Stepwise mutation of a nanobody against a Helicobacter HP0268 domain

The target is an HP0268 domain-containing protein from an unclassified Helicobacter. The site spans several strands and their neighbouring loops.

Target sequence: MELKLAKKELEDEQQTISLKEIQNQVETNGSATFYLDNDNPIKDIQKMRATLDKNLKSVHLNELRYGIDKNSFLYELHIINY

Starting nanobody (VHH) sequence: QVQLVESGGGLVQAGGSLRLSCAASGRTSSINSMGWFRQAPGKEREFVAAILLSPPLTYYADSVKGRFTISRDNAKNTVYLQMNSLKPEDTAVYYCAAIGRVPKSNSGRESLFYWGQGTQVTVSS

The predicted pose of the binder on its target:
């Protein structure tokens, strides 16, 4: 499963990260924070959350808003595996 | 809980520049982003620019890209809007805004918005 990373500029090329790479980084480093684009389908966000909750002890998914309209936000994924 | 104070507005000729400042005070540790909105007479308030605290990302409305730059002084909880190549269409009251994280018990309901009183920018031709 590929997830869209938050863009630094709105016109930047869309970069992605695999869910497997997220898990590997957390397992290797003990913790990690990722910022995901708002344009990830809600079904993919739900699958990501379910998979991470199964295998990791502290998974926090938040919305970071920067504007009033519906789509002016990023996902913040903060994970700790002790 | 958060107070925002804008400054730097004024009258300027087309093609000129202004720099707006917004200082945040109070319980600023809960803020995750700050930005600028504007409202011209008879129009709705519109987004201009925003900066996230972490990660340090910036966003701009299409109408100001390449002309306006948002920046932040981390030590002072202050954001700036550098406005270059100003046009009469940029005439508006400019509002500073801050968006706070809602505590986890309230997460998913609404983000808290804080607004300044606004500063007038007038661009004459």
């Amino acid at each position: 499963m590929e997830l869209k990373l938050a863009k630094k500029e709105l016109e930047d090329e869309q970069q992605t990260i695999s869910l497997k790479e997220i898990q590997n980084q957390v397992e290797t480093n003990g913790s990690a924070t990722f910022y995901l684009d708002n344009d990830n389908p809600i079904k993919d966000i739900q699958k990501m959350r379910a998979t991470l909750d199964k295998n990791l002890k502290s998974v926090h998914l938040n919305e970071l808003r920067y504007g009033i309209d519906k789509n002016s936000f990023l996902y913040e994924l903060h994970i700790i595996n002790y | 809980q958060v107070q925002l104070v804008e400054s730097g507005g004024g009258l300027v000729q087309a093609g000129g520049s202004l720099r707006l400042s917004c200082a945040a005070s109070g319980r600023t540790s809960s803020i995750n982003s700050m930005g600028w909105f504007r409202q011209a007479p008879g129009k709705e308030r519109e987004f201009v620019a925003a900066i996230l605290l972490s990660p340090p990302l910036t966003y701009y409305a299409d109408s100001v890209k390449g002309r306006f730059t948002i920046s932040r002084d981390n030590a002072k909880n202050t954001v700036y809007l550098q406005m270059n190549s100003l046009k009469p269409e940029d005439t508006a009251v400019y509002y500073c805004a801050a968006i706070g994280r809602v505590p986890k018990s309230n997460s998913g309901r609404e983000s808290l918005f804080y607004w300044g009183q606004g500063t007038q920018v007038t661009v004459s031709s």

The starting binder meets the target's Leu64 and Arg65 at the end of a strand, and its Tyr66, Gly67 and Ile68 in the following loop. CDR2 also reaches target Lys7, Lys8, Tyr35 and Leu74. Numbering is sequential along each chain, not by an antibody scheme, and residues belong to the binder unless assigned to the target. No experiment underlies these structures or binding outcomes; all are predictions. Each step mutates the best design so far, called the parent, and only improvements are carried forward.

Versus the parent, S33R is predicted to bind worse. Ser33 in CDR1 hydrogen-bonds to the backbone of target Arg65 and rests against target Tyr66. The variant cannot be placed reliably, perhaps because arginine is too long for a position so close to the target backbone.

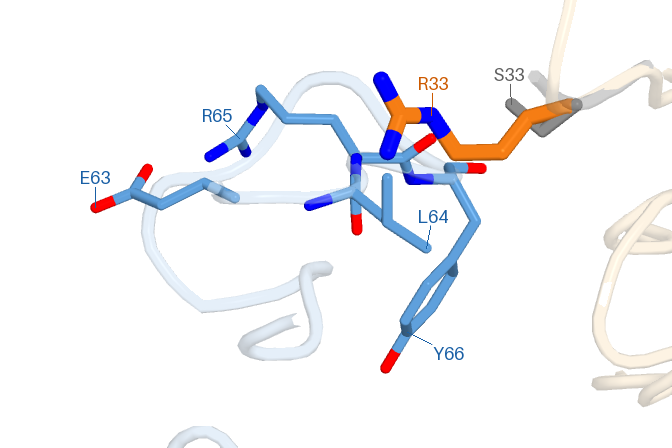
S33R is overlaid on the parent's pose, with the old side chain gray, the new one orange and target Glu63 to Tyr66 blue. The close-ups each come from a single predicted structure, whose polar contacts are dashed; the text counts only contacts that most of the models share.

The P55A/L57I/S111T variant is expected to be a looser binder than the parent. In CDR2, Pro55 lies against target Tyr35 and Leu57 against target Lys7 and Lys8, while Ser111 in CDR3 grazes target Arg65. No dependable pose emerges to show which replacement is costly.

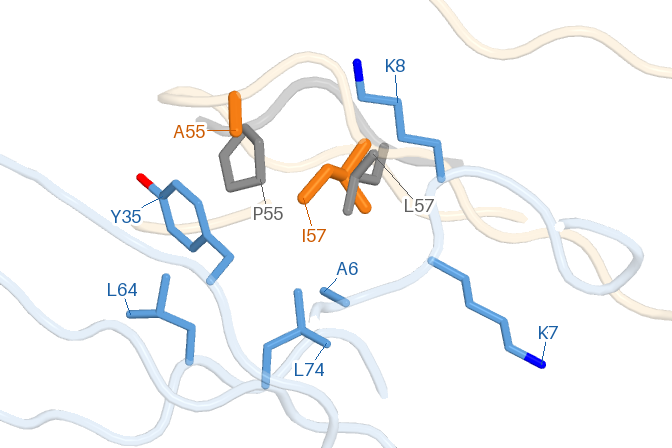
L57I and P55A are shown near target Lys7, Lys8 and Tyr35.

With N32G/S54E/Y59V, predicted binding worsens. The parent's Asn32 hydrogen-bonds to the backbone of target Arg65, Ser54 skims target Tyr35 and Leu64, and Tyr59 meets target Tyr66. Glycine and valine offer less contact surface, a possible cause, although the variant's placement is uncertain.

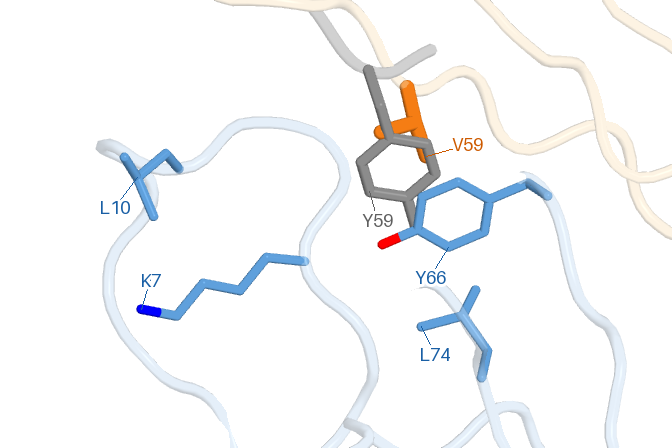
Y59V is shown with target Leu10, Tyr66 and Leu74.

The computed affinity of S54I/L57I/S111G shows little departure from the parent, which is retained. Ile54 remains as peripheral as serine, Ile57 keeps target Lys8 but loses its packing against target Lys7, and Gly111 gives up a marginal contact. These positions appear tolerant, at least in this combination.

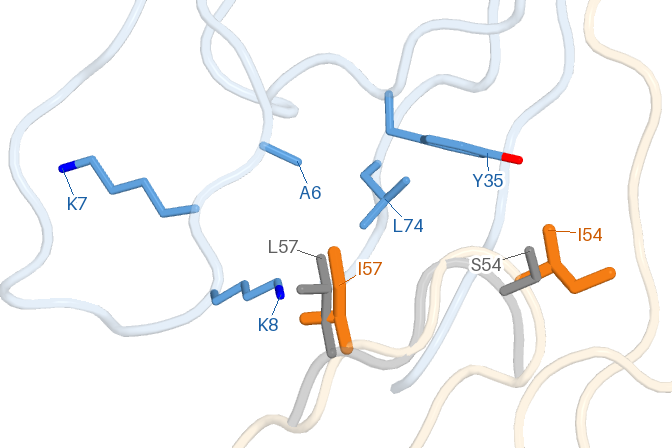
L57I and S54I are shown near target Lys7, Lys8 and Tyr35.

Compared with the parent, N32Y/P56G/L57I is predicted to bind better and is carried forward. Tyr32 preserves the hydrogen bond to the target Arg65 backbone and adds packing against target Leu64 and Arg65. Position 56 stays out of contact and Ile57 becomes marginal, while Ser33 loses target Tyr66 and framework Lys65 loses its salt bridge to target Glu11. The added aromatic surface plausibly outweighs these losses, but this step does not isolate it.

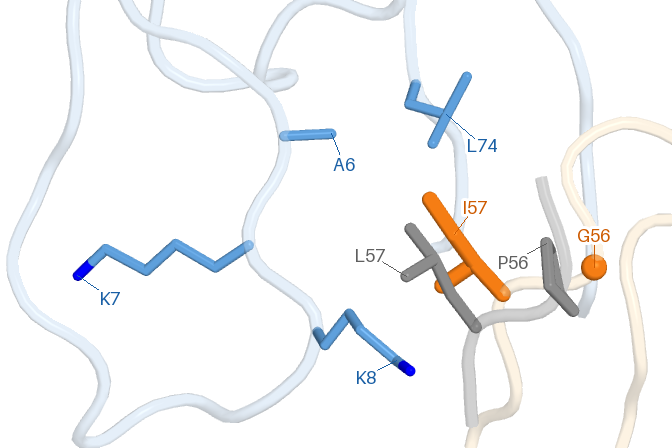
L57I and P56G are shown with target Ala6, Lys7, Lys8 and Leu74.

The S33T/L52W/Y59L variant is modelled as a far looser binder and has no reliable pose. The mutations alter Ser33 at the target Arg65 backbone, Leu52 against target Tyr66 and Leu74, and Tyr59 against target Tyr66. Tryptophan may crowd this region while leucine removes an aromatic partner.

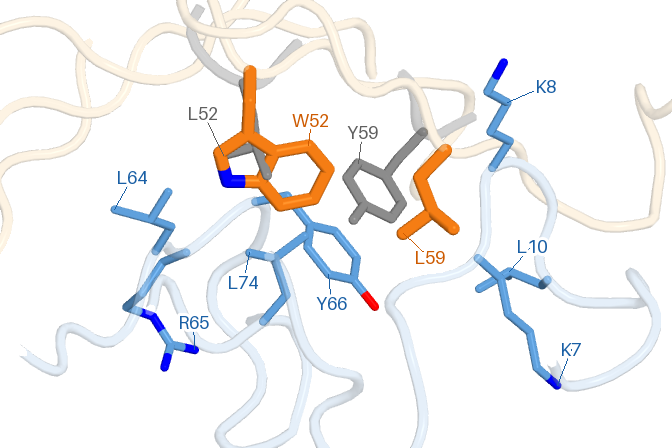
L52W and Y59L are shown around target Tyr66 and Leu74.

For S33A/P55A/S111T, the predicted consequence is weaker binding. Ala33 lacks the hydroxyl to bond to target Arg65, Ala55 keeps target Tyr35, and Thr111 remains marginal. Ile57 gains target Tyr35 and Thr58 hydrogen-bonds to the target Lys8 backbone, but in CDR3, Ile99 loses target Arg65 and Arg109 loses its packing and salt bridge with target Glu63. The losses apparently dominate.

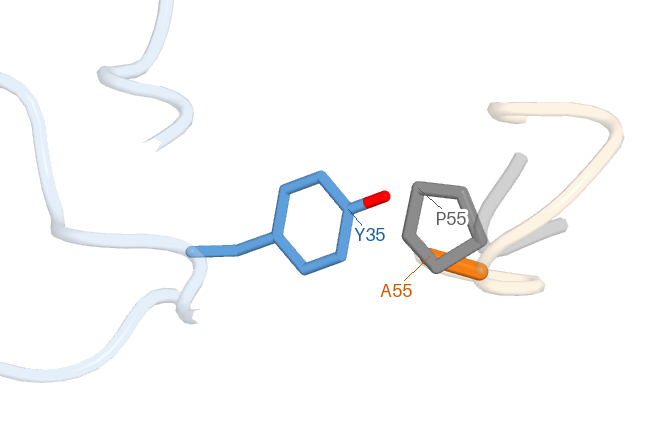
P55A is shown beside target Tyr35.

The computed affinity of P55A/R101L/K104R declines from the parent. Leu101 in CDR3 trades a salt bridge with target Glu76 for packing against target Asn62, Ala55 keeps target Tyr35, and position 104 stays unengaged. Arg109 again releases target Glu63. New contacts from Ile57 and Ser111 seem insufficient to replace two ion pairs.

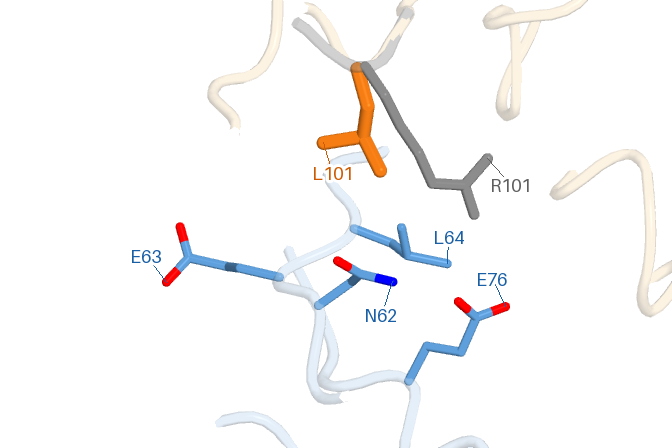
R101L is shown with target Asn62, Glu63, Leu64 and Glu76.

Against the parent, R101L alone is predicted to bind worse. Leucine only brushes target Leu64, and the salt bridges to target Glu76 and Glu63 both disappear. In this background, the single mutation is therefore enough to disturb Arg109 as well.

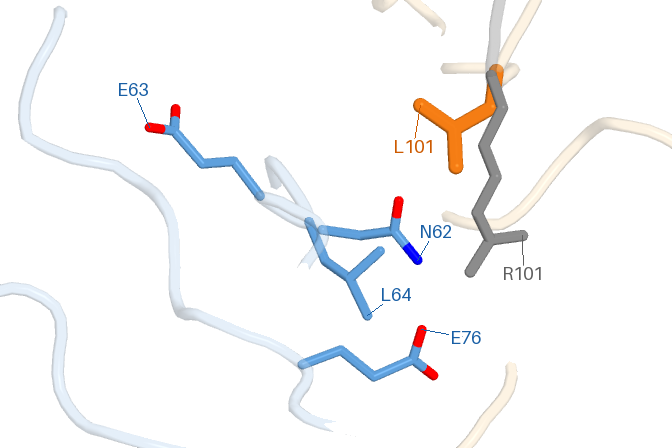
The single mutation R101L is shown near target Glu63, Leu64 and Glu76.

The Y32F/R109D/F113Q variant is expected to bind far more loosely. Position 32 loses its hydroxyl, aspartate puts a negative charge where Arg109 pairs with target Glu63, and polar glutamine replaces the ring against target Ile68. Repulsion and lost hydrophobic contact are plausible causes, with no trustworthy pose to confirm them.

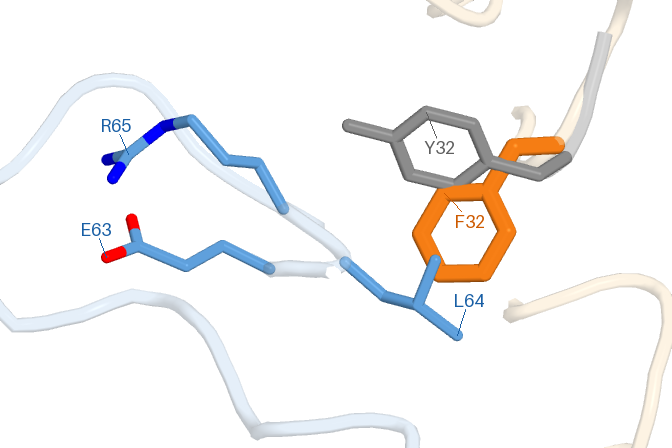
Y32F is overlaid on the parent's pose beside target Glu63, Leu64 and Arg65.

With S33E/L52I/Y59V, predicted binding worsens greatly and the binder's position becomes uncertain. A large charged residue replaces serine at the target Arg65 backbone, while two side chains touching target Tyr66 change shape or shrink. Their contributions cannot be separated.

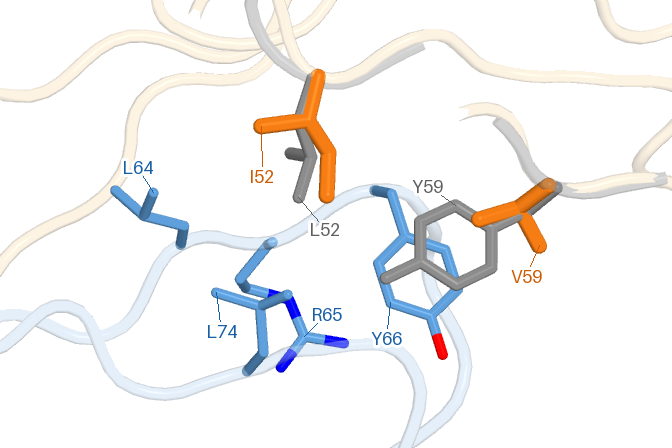
L52I and Y59V are overlaid on the parent's pose near target Tyr66 and Leu74.

The computed affinity of S54K improves on the parent, and the mutation is kept. Like serine, Lys54 only grazes target Tyr35, but it also approaches target Glu76. Charge attraction may help, although no salt bridge forms and such light contacts do not fully explain the gain.

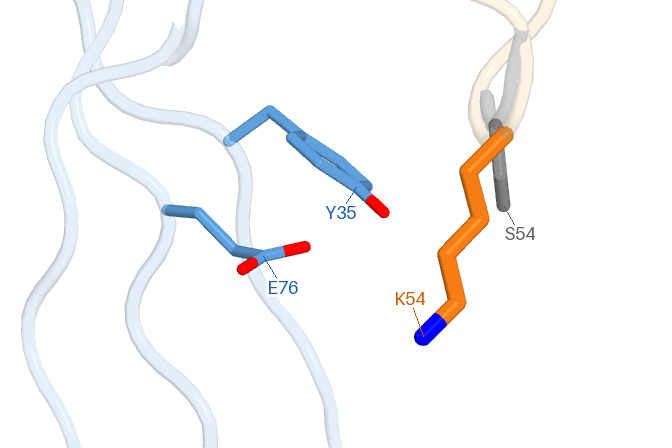
S54K is shown with target Tyr35 and Glu76.

Versus the parent, S33A/L52I/P55A is predicted to bind better and is carried forward. Ala33 gives up the hydrogen bond to target Arg65, Ile52 keeps target Leu74 but not Leu64, and Ala55 retains target Tyr35. Framework Phe47 now meets target Tyr66, Ile57 meets target Tyr35, and Thr58 pairs backbone to backbone with target Lys8, while Ile99 loses target Arg65 and Phe113 loses target Ile68. Because S33A and P55A fare worse alongside S111T in the earlier parent, their value may depend on their neighbours.

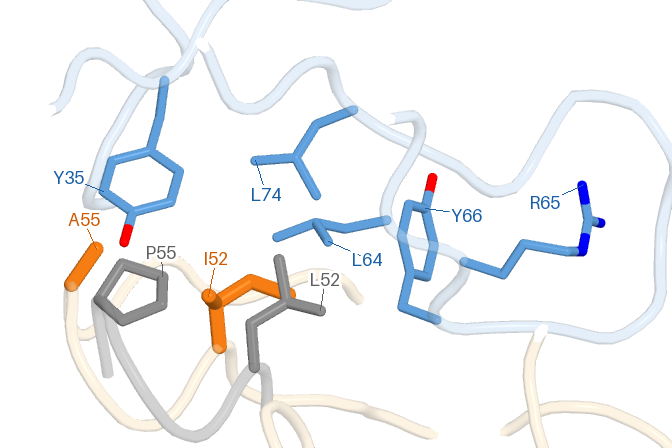
L52I and P55A are shown with target Tyr35, Leu64 and Leu74.

The R101L/R109K/L112K variant is modelled as a tighter binder and becomes the parent. Leu101 settles against target Asn62 and Leu64, Lys109 lightly touches target Asn62, and position 112 stays unengaged. Both arginine salt bridges are lost, as with R101L alone. Fuller leucine packing may now compensate, enabled by the accompanying mutations or the changed parent.

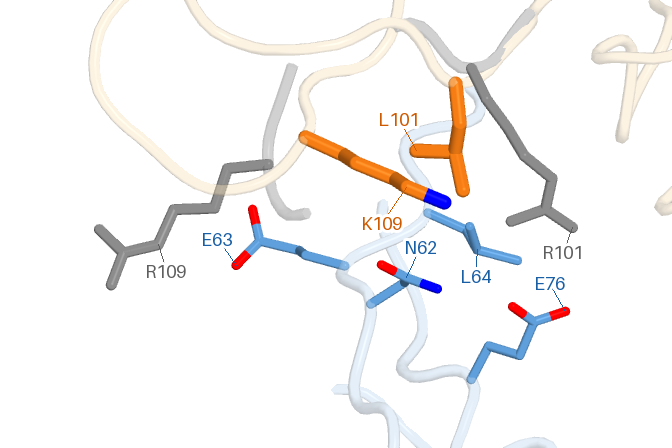
R101L and R109K are shown with target Asn62, Glu63, Leu64 and Glu76.

For Y32R/Y59W/L101T, the predicted consequence is much weaker binding, without a credible pose. Tyr32 and Leu101 both cover target Leu64, and their more polar replacements probably suit it poorly. Tryptophan may also be too large for the place of Tyr59 beside target Tyr66.

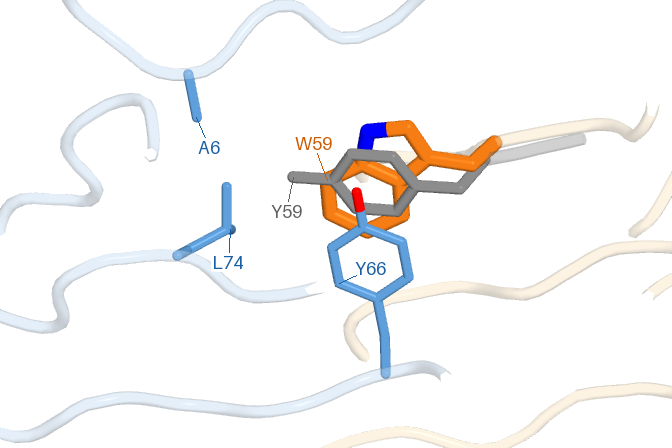
Y59W is shown with target Ala6, Tyr66 and Leu74.

The computed affinity of I99Y falls below that of the parent. Tyr99 in CDR3 retains the packing against target Tyr66 and adds a hydrogen bond to its backbone. The contacts do not explain the decline, which shows that an extra hydrogen bond need not be a net gain.

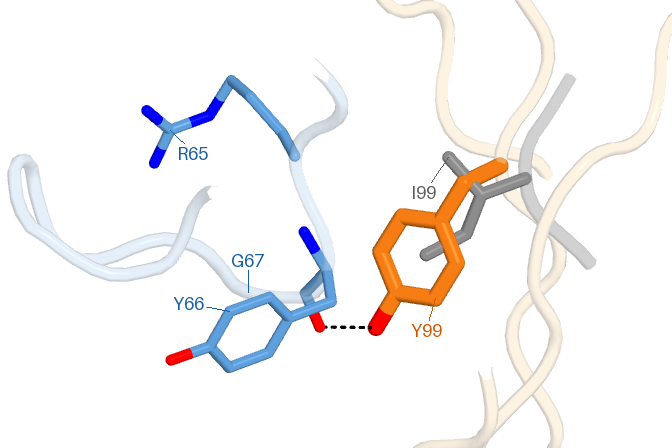
I99Y is shown beside target Arg65, Tyr66 and Gly67.

Relative to the parent, Y59D/L101F/F113L is predicted to bind far worse. Asp59 still meets target Tyr66, and Phe101 still covers target Asn62 and Leu64. However, Leu113 loses target Gly67 and Phe47 loses target Tyr66, while Ile52 and Ile57 gain contacts. Partly burying a carboxylate against an aromatic ring may add to the cost.

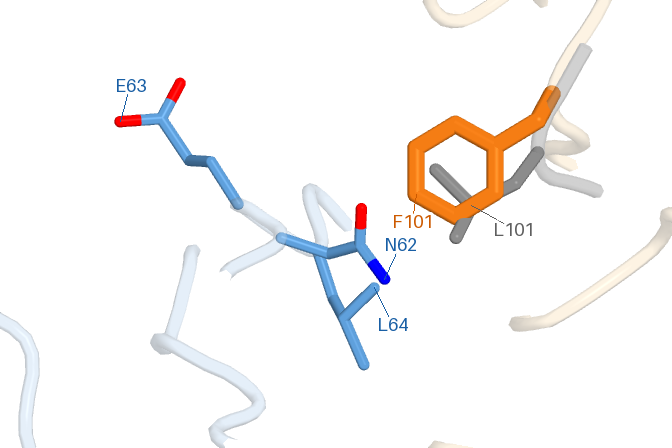
L101F is shown with target Asn62, Glu63 and Leu64.

The L101G variant is expected to be a looser binder than the parent. Removing the side chain abolishes its contact with target Asn62 and Leu64, although Ile99 regains target Arg65. This supports a useful packing role for Leu101 in this background.

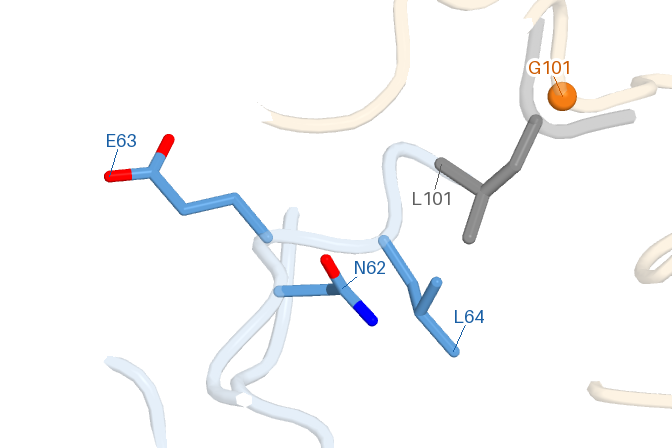
L101G is shown near target Asn62, Glu63 and Leu64.

With Y32L, predicted binding worsens sharply. Leucine keeps target Leu64 but loses both the packing and the backbone hydrogen bond at target Arg65. Ile99 and Phe113 also release target Tyr66 and Gly67, despite gains elsewhere. Hydrophobicity alone seems unable to replace tyrosine's combination of a broad ring and hydrogen bonding.

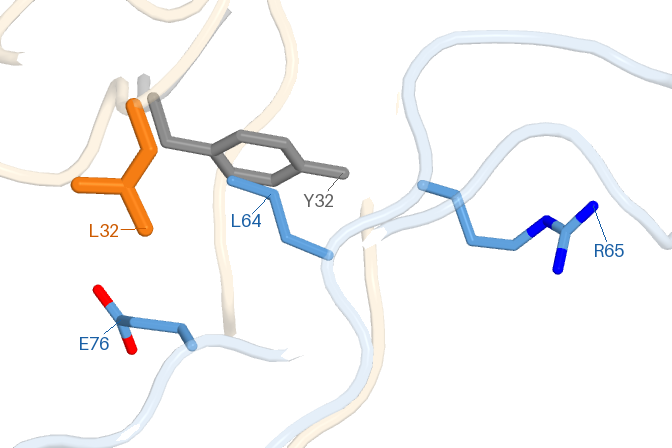
Y32L is shown with target Leu64, Arg65 and Glu76.

The best design overall carries N32Y/S33A/L52I/S54K/P55A/P56G/L57I/R101L/R109K/L112K. It is predicted to bind far better than the starting nanobody, with a confidently modelled interface.

Final sequence: QVQLVESGGGLVQAGGSLRLSCAASGRTSSIYAMGWFRQAPGKEREFVAAIILKAGITYYADSVKGRFTISRDNAKNTVYLQMNSLKPEDTAVYYCAAIGLVPKSNSGKESKFYWGQGTQVTVSS

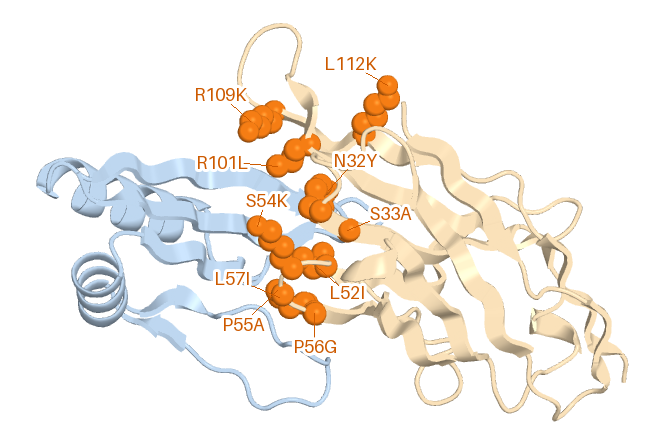
The final complex is shown with the target pale blue, the binder pale orange and the side chains that differ from the start as orange spheres.

The predictions favor a binder that covers the target from Asn62 to Ile68 with aromatic and aliphatic side chains while hydrogen-bonding to exposed backbone. Tyr32 has the clearest support, covering target Leu64 and Arg65 and, like Ser111, bonding to the latter's backbone. Phe47, Ala50, Tyr59 and Ile99 surround target Tyr66, with Phe113 at target Gly67 and Phe37 at target Ile68. In CDR2, compact nonpolar residues at 52, 55 and 57 meet target Leu74 and Tyr35, Thr58 bonds to the target Lys8 backbone, and lysine is preferred to serine at 54, near target Glu76. Binder Lys65 pairs with target Glu11. Leucine at 101 is favored only in the later background, where it reaches both target Asn62 and Leu64.

The predictions disfavor leucine at 32, large charged residues at 33, tyrosine at 99 and glycine at 101. Every variant replacing Tyr59 or Phe113 also fares worse, so both are best retained, although neither is tested alone.